An arginine, set in a loop beside an aspartate, is the landmark of this site on a DNA-binding protein from Pseudomonadota. The binder is a nanobody, numbered sequentially along its chain. All structures and binding outcomes here come from prediction, not measurement.

Target: MHQQSTITPSSFPPLDQETRPTVSTAAAAYYLDRKMQTLHIWACKENGPVRPVRVHGRLAWPVAEIRRVLGVEG

Starting binder: QVQLQESGGGLVQAGGSLRLSCAASGSISNTKRMGWYRQAPGKEREFVAGILGVEFTNYADSVKGRFTISRDNAKNTVYLQMNSLKPEDTAVYYCAVIRAYSLRSGGISASTADYWGQGTQVTVSS

The predicted pose of the binder on its target:
Amino acid sequence: MHQQSTITPSSFPPLDQETRPTVSTAAAAYYLDRKMQTLHIWACKENGPVRPVRVHGRLAWPVAEIRRVLGVEG
Amino acid sequence: QVQLQESGGGLVQAGGSLRLSCAASGSISNTKRMGWYRQAPGKEREFVAGILGVEFTNYADSVKGRFTISRDNAKNTVYLQMNSLKPEDTAVYYCAVIRAYSLRSGGISASTADYWGQGTQVTVSS
């Protein structure tokens, strides 16, 4: 079996230690406990609980919105 | 302090349904991270479902599609609708206030909840 998940869960810091203002789709999927495909669908249909922005064609997911969605912002 | 009171457990035949309720009261009655865990005999307590922030929901793979978590903020009550019940769903079900940092690792450990209810028994007979 040579198939691998595209998610790399152990490489991302805990959310309370995340200092970047935005994160990749892989990191956002990890934090939200969703498949990356789900987040890609949210981006395409603009129907997800977090709206990404595009930076040079790549999706960037705002950490402040991830925290708000998870009920962990102060 | 937060007090959590579960209700709605009982004995049900396989394929049946139950609705669990959890009323929250006390100093953290408007909690943004509520959920359900369960513990079967001889097993570790495991995450079942959570409702976070406004309406962000998470489910264990074993219950996805069969269980639905919801919240009535006016009553500070969280519900777990359990359909298509199986004997392996037999467990004590606990309402909990989920500790924030446990969400960042995927899968939510029972040891990381801030508050627990006393539990309600659900028994599913074949």

The arginine is target R34. In the binder's CDR2, the T57 backbone hydrogen-bonds to it, F56 nestles among target L32, R34, P49, V69 and L70, and L52 rests on target L70. CDR1 residues K32 and R33 meet target G71. In CDR3, A100 touches target V72 and R104 forms a salt bridge with target D16. Each trial is compared with the parent sequence, the best design so far.

In silico, the Y101D variant's affinity improves over the starting binder. This CDR3 tyrosine only grazes target D16, and the aspartate makes no lasting contact, so the benefit is probably indirect. Binder R104 gains a hydrogen bond to the backbone of target V72, while binder A100 loses its contact there. Y101D is carried forward.

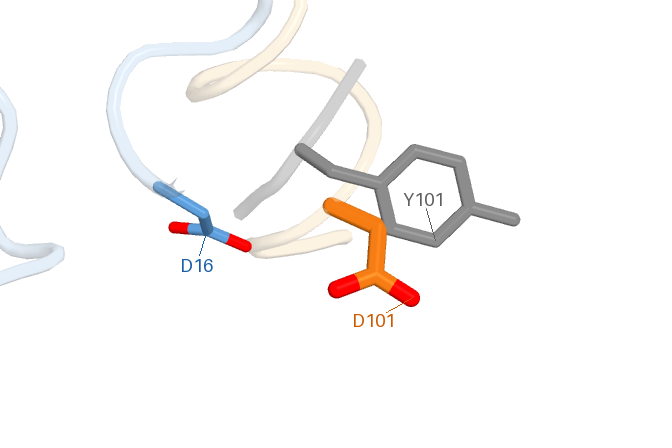
Y101D near target D16, with the old side chain gray, the new one orange and target residues blue. Each close-up shows one of several predicted models, with close polar atoms joined by dashes; the text goes by what most predictions agree on, which may be fewer bonds.

Evaluated with S109W, the binder is predicted to bind far more weakly than the parent sequence. The CDR3 serine hydrogen-bonds to target D33, whereas the variant cannot be placed reliably. Tryptophan may be too bulky for this polar spot.

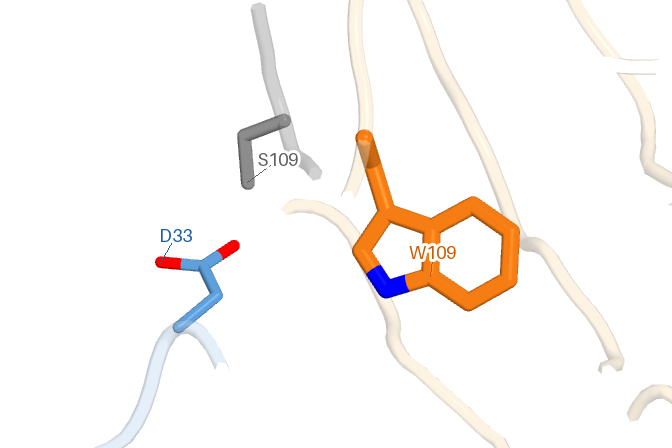
S109W overlaid on the parent pose, beside target D33.

When R104K/I108V/S109W is introduced, the modelled complex is much weaker, with no dependable arrangement. In the parent's CDR3, R104 contacts target L15, D16 and V72, and I108 lies against target D33 and L70. Smaller side chains could loosen these contacts, but S109W is damaging alone, so the other substitutions cannot be judged.

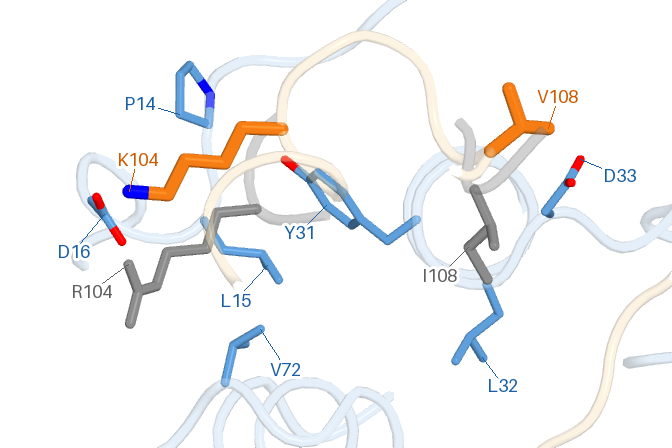
R104K/I108V overlaid on the parent pose, with target L15, D16, D33 and V72.

Carrying T57S/R104Y/G107H, the nanobody is predicted to be a stronger binder than the parent sequence. S57 preserves the backbone hydrogen bond to target R34, and H107 brushes target D33, where glycine has no steady contact. Y104 gives up arginine's hydrogen bond to target V72 but keeps the backbone pairing with target L15, and spreads across target P14, L15, D16 and V72. A flat ring plausibly suits this partly nonpolar patch. Binder G53 and V54 also gain contacts with target V69. This trial alone cannot divide the credit, and all three substitutions are carried forward.

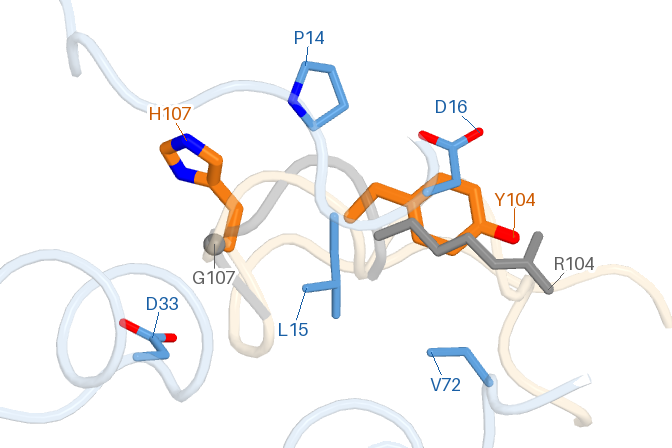
R104Y/G107H with target P14, L15, D16, D33 and V72.

Under Y104R, predicted binding is much worse. The restored arginine retains the backbone bond to target L15 and still lies on D16, but the packing against target P14, L15 and V72 is gone. This reversal isolates position 104 and suggests that covering the patch is worth more than placing a positive charge near the aspartate. Y104 stays.

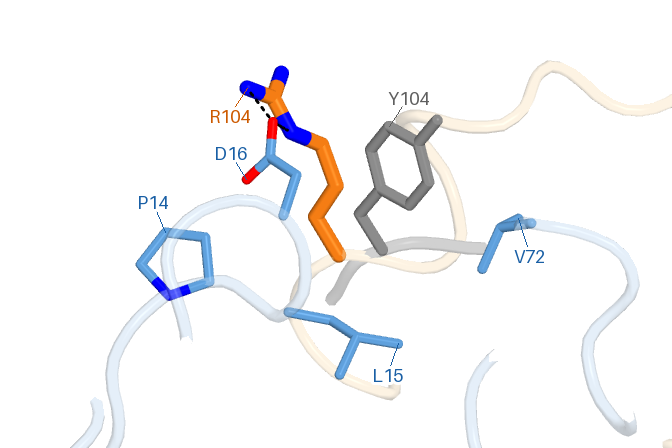
Y104R with target P14, L15, D16 and V72.

For N58M, the computed binding outlook is negative. The CDR2 asparagine hydrogen-bonds to target R34; methionine instead leans on target L32 and D33, and binder A100 regains target V72. The added packing apparently does not repay the lost polar contact, so N58 is retained.

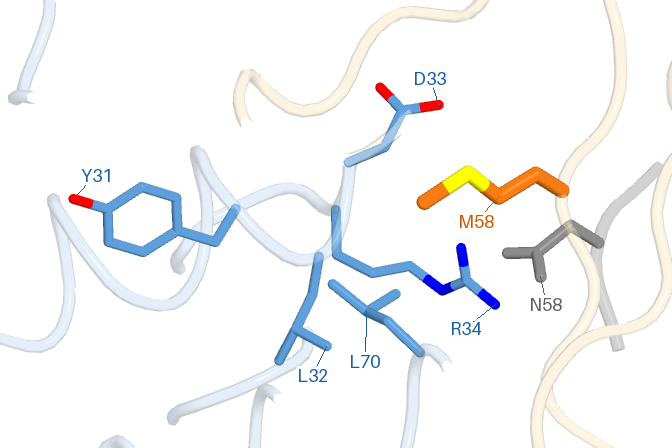
N58M with target L32, D33 and R34.

In silico, the I108Y variant's affinity declines sharply relative to the parent sequence. Binder I108 holds target D33 through both packing and a backbone hydrogen bond, while the variant has no convincing placement. A long, rigid ring may not fit where the branched side chain sits.

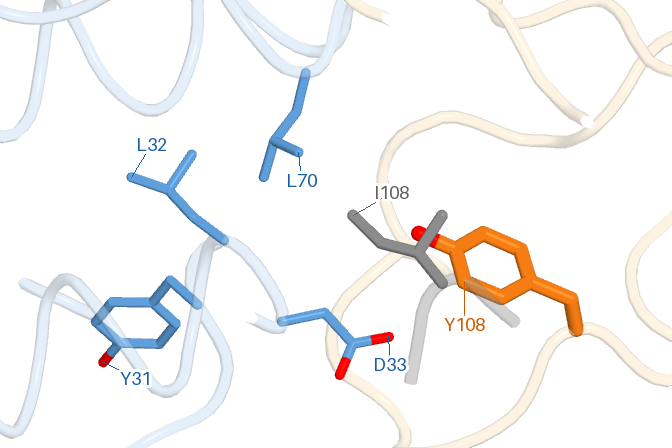
I108Y overlaid on the parent pose, with target Y31, L32, D33 and L70.

Evaluated with L103F, the binder is expected to bind far more weakly. The CDR3 leucine sits against target V72, and with phenylalanine the binding geometry becomes uncertain. Both side chains are hydrophobic, so size or shape is the likelier problem.

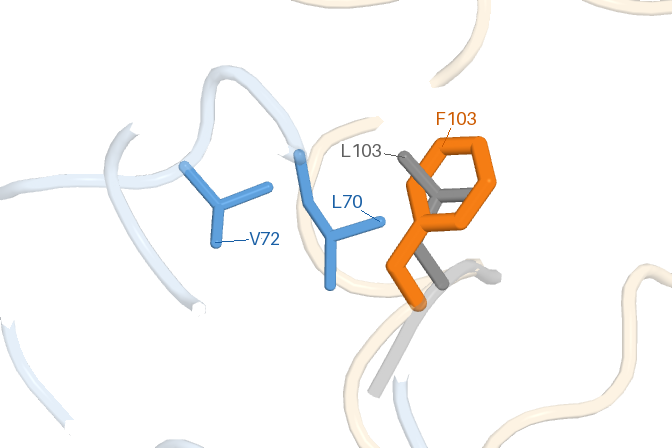
L103F with target L70 and V72.

When G53R/V54A/Y104H is introduced, the predicted complex is much weaker and poorly defined. In the parent sequence, G53 pairs backbones with target V69, V54 packs against that same valine, and Y104 covers the patch around target L15. Alanine and histidine offer less nonpolar surface, and arginine adds bulk at a close approach, but this trial cannot separate those effects.

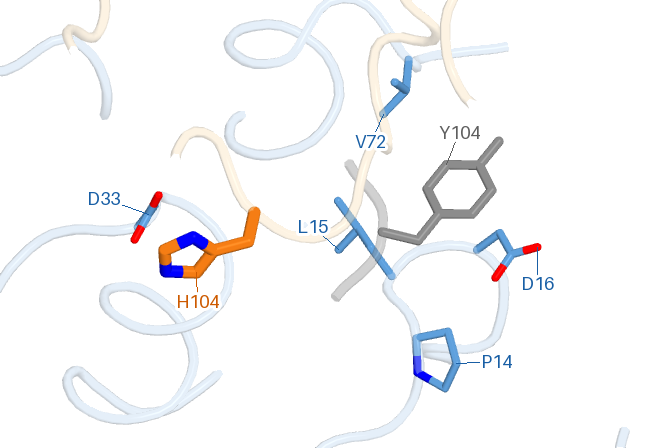
Y104H overlaid on the parent pose, with target P14, L15, D16 and V72.

Carrying K32M/L52W/S57D, the nanobody is predicted to be a far weaker binder, without a trustworthy pose. Binder K32 and L52 normally rest on target G71 and L70, respectively, and tryptophan could crowd that stretch. Aspartate might seem a natural partner for target R34, but binder S57 bonds to it through the backbone, so its side chain need not face the arginine. No single substitution can be blamed.

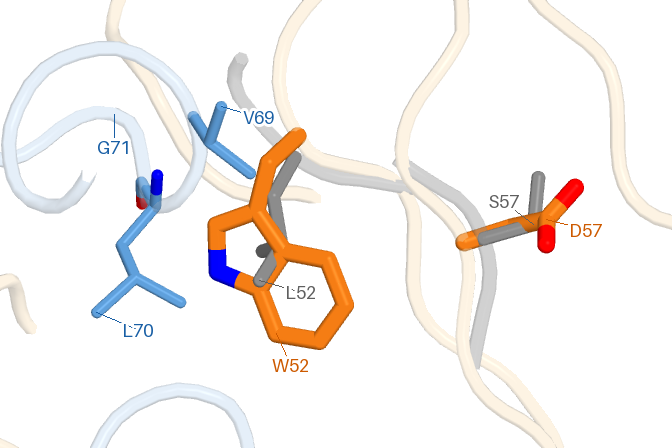
L52W/S57D overlaid on the parent pose, with target V69, L70 and G71.

Under G53R alone, computed binding is much worse, and no clear binding mode emerges. Glycine, lacking a side chain, probably permits the close approach or backbone shape needed to hydrogen-bond with target V69. This substitution could account for the G53R/V54A/Y104H result, though that does not show the other two to be harmless.

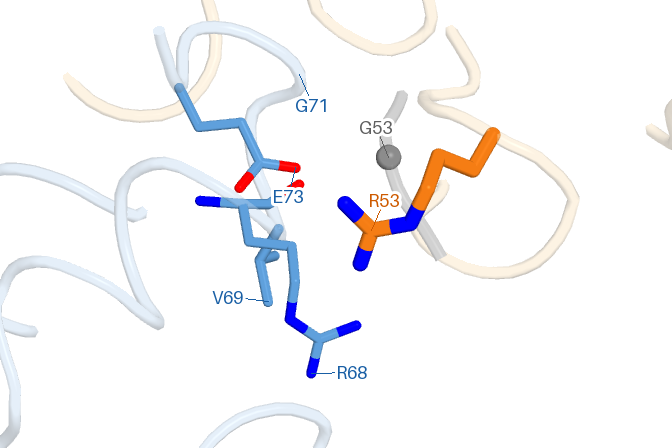
G53R overlaid on the parent pose, with target R68, V69, G71 and E73.

For F56T/N58Y/G106I, the predicted binding outlook is strongly negative, and the variant finds no settled position. Threonine probably cannot fill the space that binder F56 occupies among target L32, R34, P49, V69 and L70. Tyrosine replaces the asparagine that bonds to target R34, and isoleucine adds bulk where G106, in CDR3, skims target Y30, Y31 and D33. Any of the three could contribute.

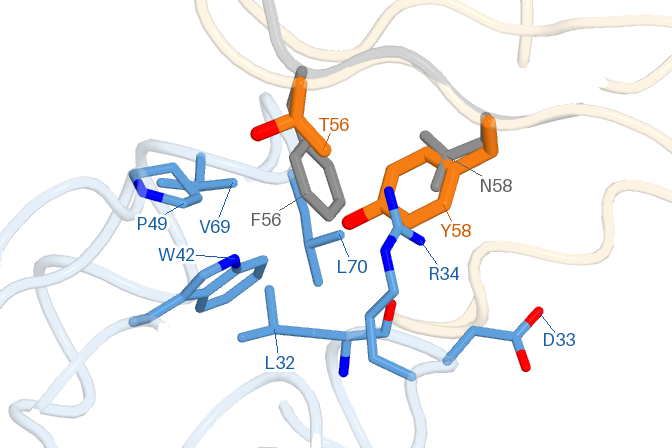
F56T/N58Y overlaid on the parent pose, with target L32, R34, P49, V69 and L70.

In silico, the R33T variant's affinity declines relative to the parent sequence. Binder R33 lies against target G71 and hydrogen-bonds to its backbone. With threonine, the nanobody adopts a different pose, in which T33 bonds to target R34. The long arginine may help fix the original orientation, and the new bond does not appear to compensate.

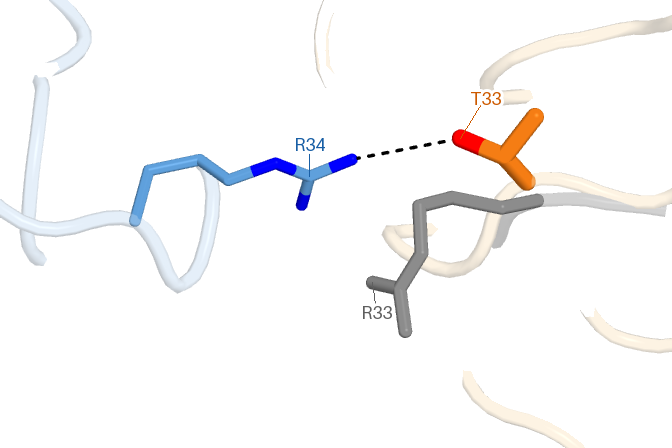
R33T beside target R34, with the parent binder overlaid on the new pose.

Evaluated with V54T, the binder is predicted to bind far more weakly, and its position on the target is unresolved. Threonine has nearly valine's shape but exchanges a methyl group for a hydroxyl. Target V69 therefore seems to need a nonpolar partner, since burying an unpaired hydroxyl is costly.

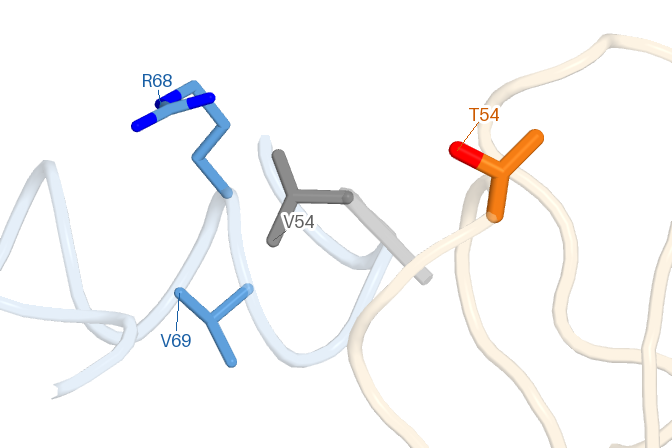
V54T overlaid on the parent pose, with target R68 and V69.

When L52H/V54M/N58F is introduced, the modelled complex is much weaker and lacks a reliable geometry. In CDR2, histidine brings polarity where leucine meets target L70, methionine lengthens the side chain against target V69, and phenylalanine cannot reproduce asparagine's hydrogen bond to target R34. Each is a plausible cost, but their shares are unknown.

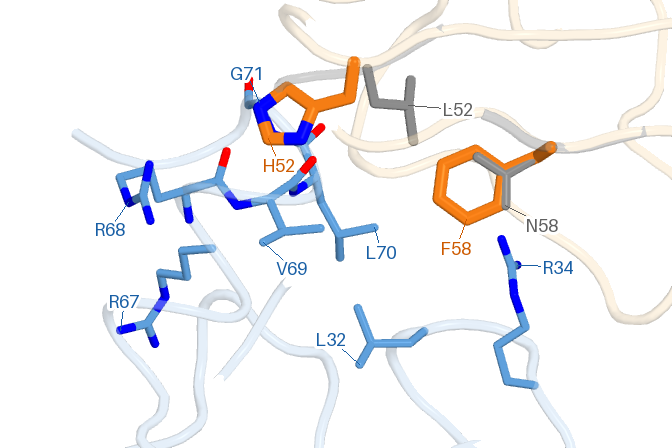
L52H/N58F overlaid on the parent pose, with target R34, V69 and L70.

Carrying S57Y/S105V/G106S, the nanobody is expected to be a far weaker binder, with no well-defined placement. In the parent sequence, the backbones of S57 and S105 hydrogen-bond to target R34 and Y30, respectively, and G106 passes lightly over target Y30, Y31 and D33. Larger side chains might distort these close approaches, though the contacts do not single out a cause.

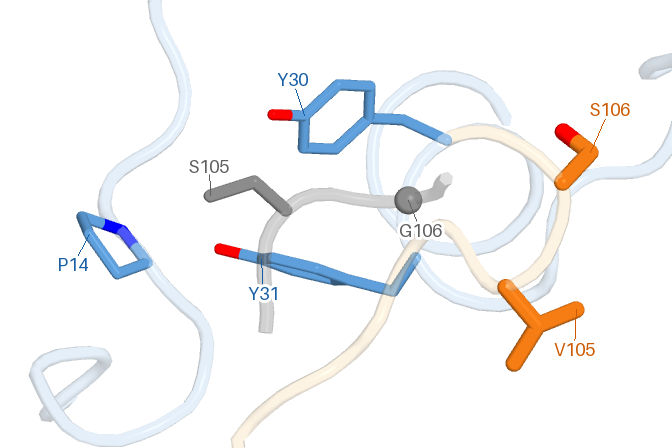
S105V/G106S overlaid on the parent pose, with target P14, Y30 and Y31.

The best design overall carries T57S/Y101D/R104Y/G107H. It is predicted to bind far better than the starting binder, with moderate confidence in the modelled interface.

Final binder: QVQLQESGGGLVQAGGSLRLSCAASGSISNTKRMGWYRQAPGKEREFVAGILGVEFSNYADSVKGRFTISRDNAKNTVYLQMNSLKPEDTAVYYCAVIRADSLYSGHISASTADYWGQGTQVTVSS

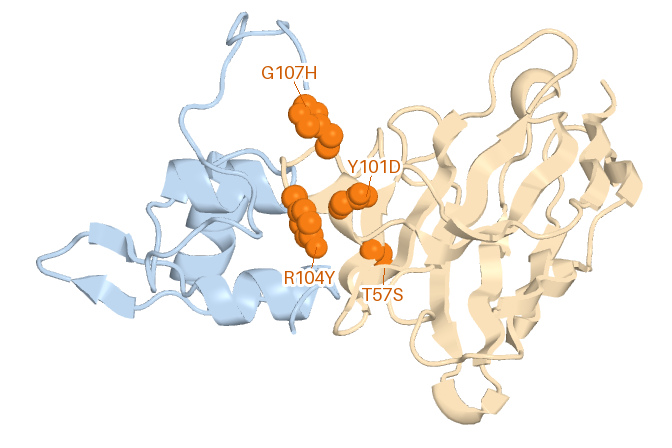
The final complex, with the target pale blue, the binder pale orange and the side chains of T57S/Y101D/R104Y/G107H as orange spheres.

The predictions favor a binder that combines fitted nonpolar packing with backbone hydrogen bonds. In CDR3, they prefer tyrosine to arginine at 104, covering target P14, L15, D16 and V72. They also favor aliphatic L103 against target V72, and branched I108 and small, polar S109 beside target D33. Aspartate is preferred to tyrosine at binder position 101, although no direct contact explains why.

In CDR2, the favored pattern is glycine at 53 and nonpolar valine at 54 against target V69, with a hydrogen-bonding asparagine at 58 for target R34. Binder L52 and F56 supply hydrophobic packing and seem worth keeping, though neither is changed alone. In CDR1, arginine at 33 holds the backbone of target G71. The substitutions to avoid, on these predictions, are aromatic rings at binder positions 103, 108 and 109, bulk at 53, polarity at 54, and those that give up the hydrogen bonds of binder R33 or N58.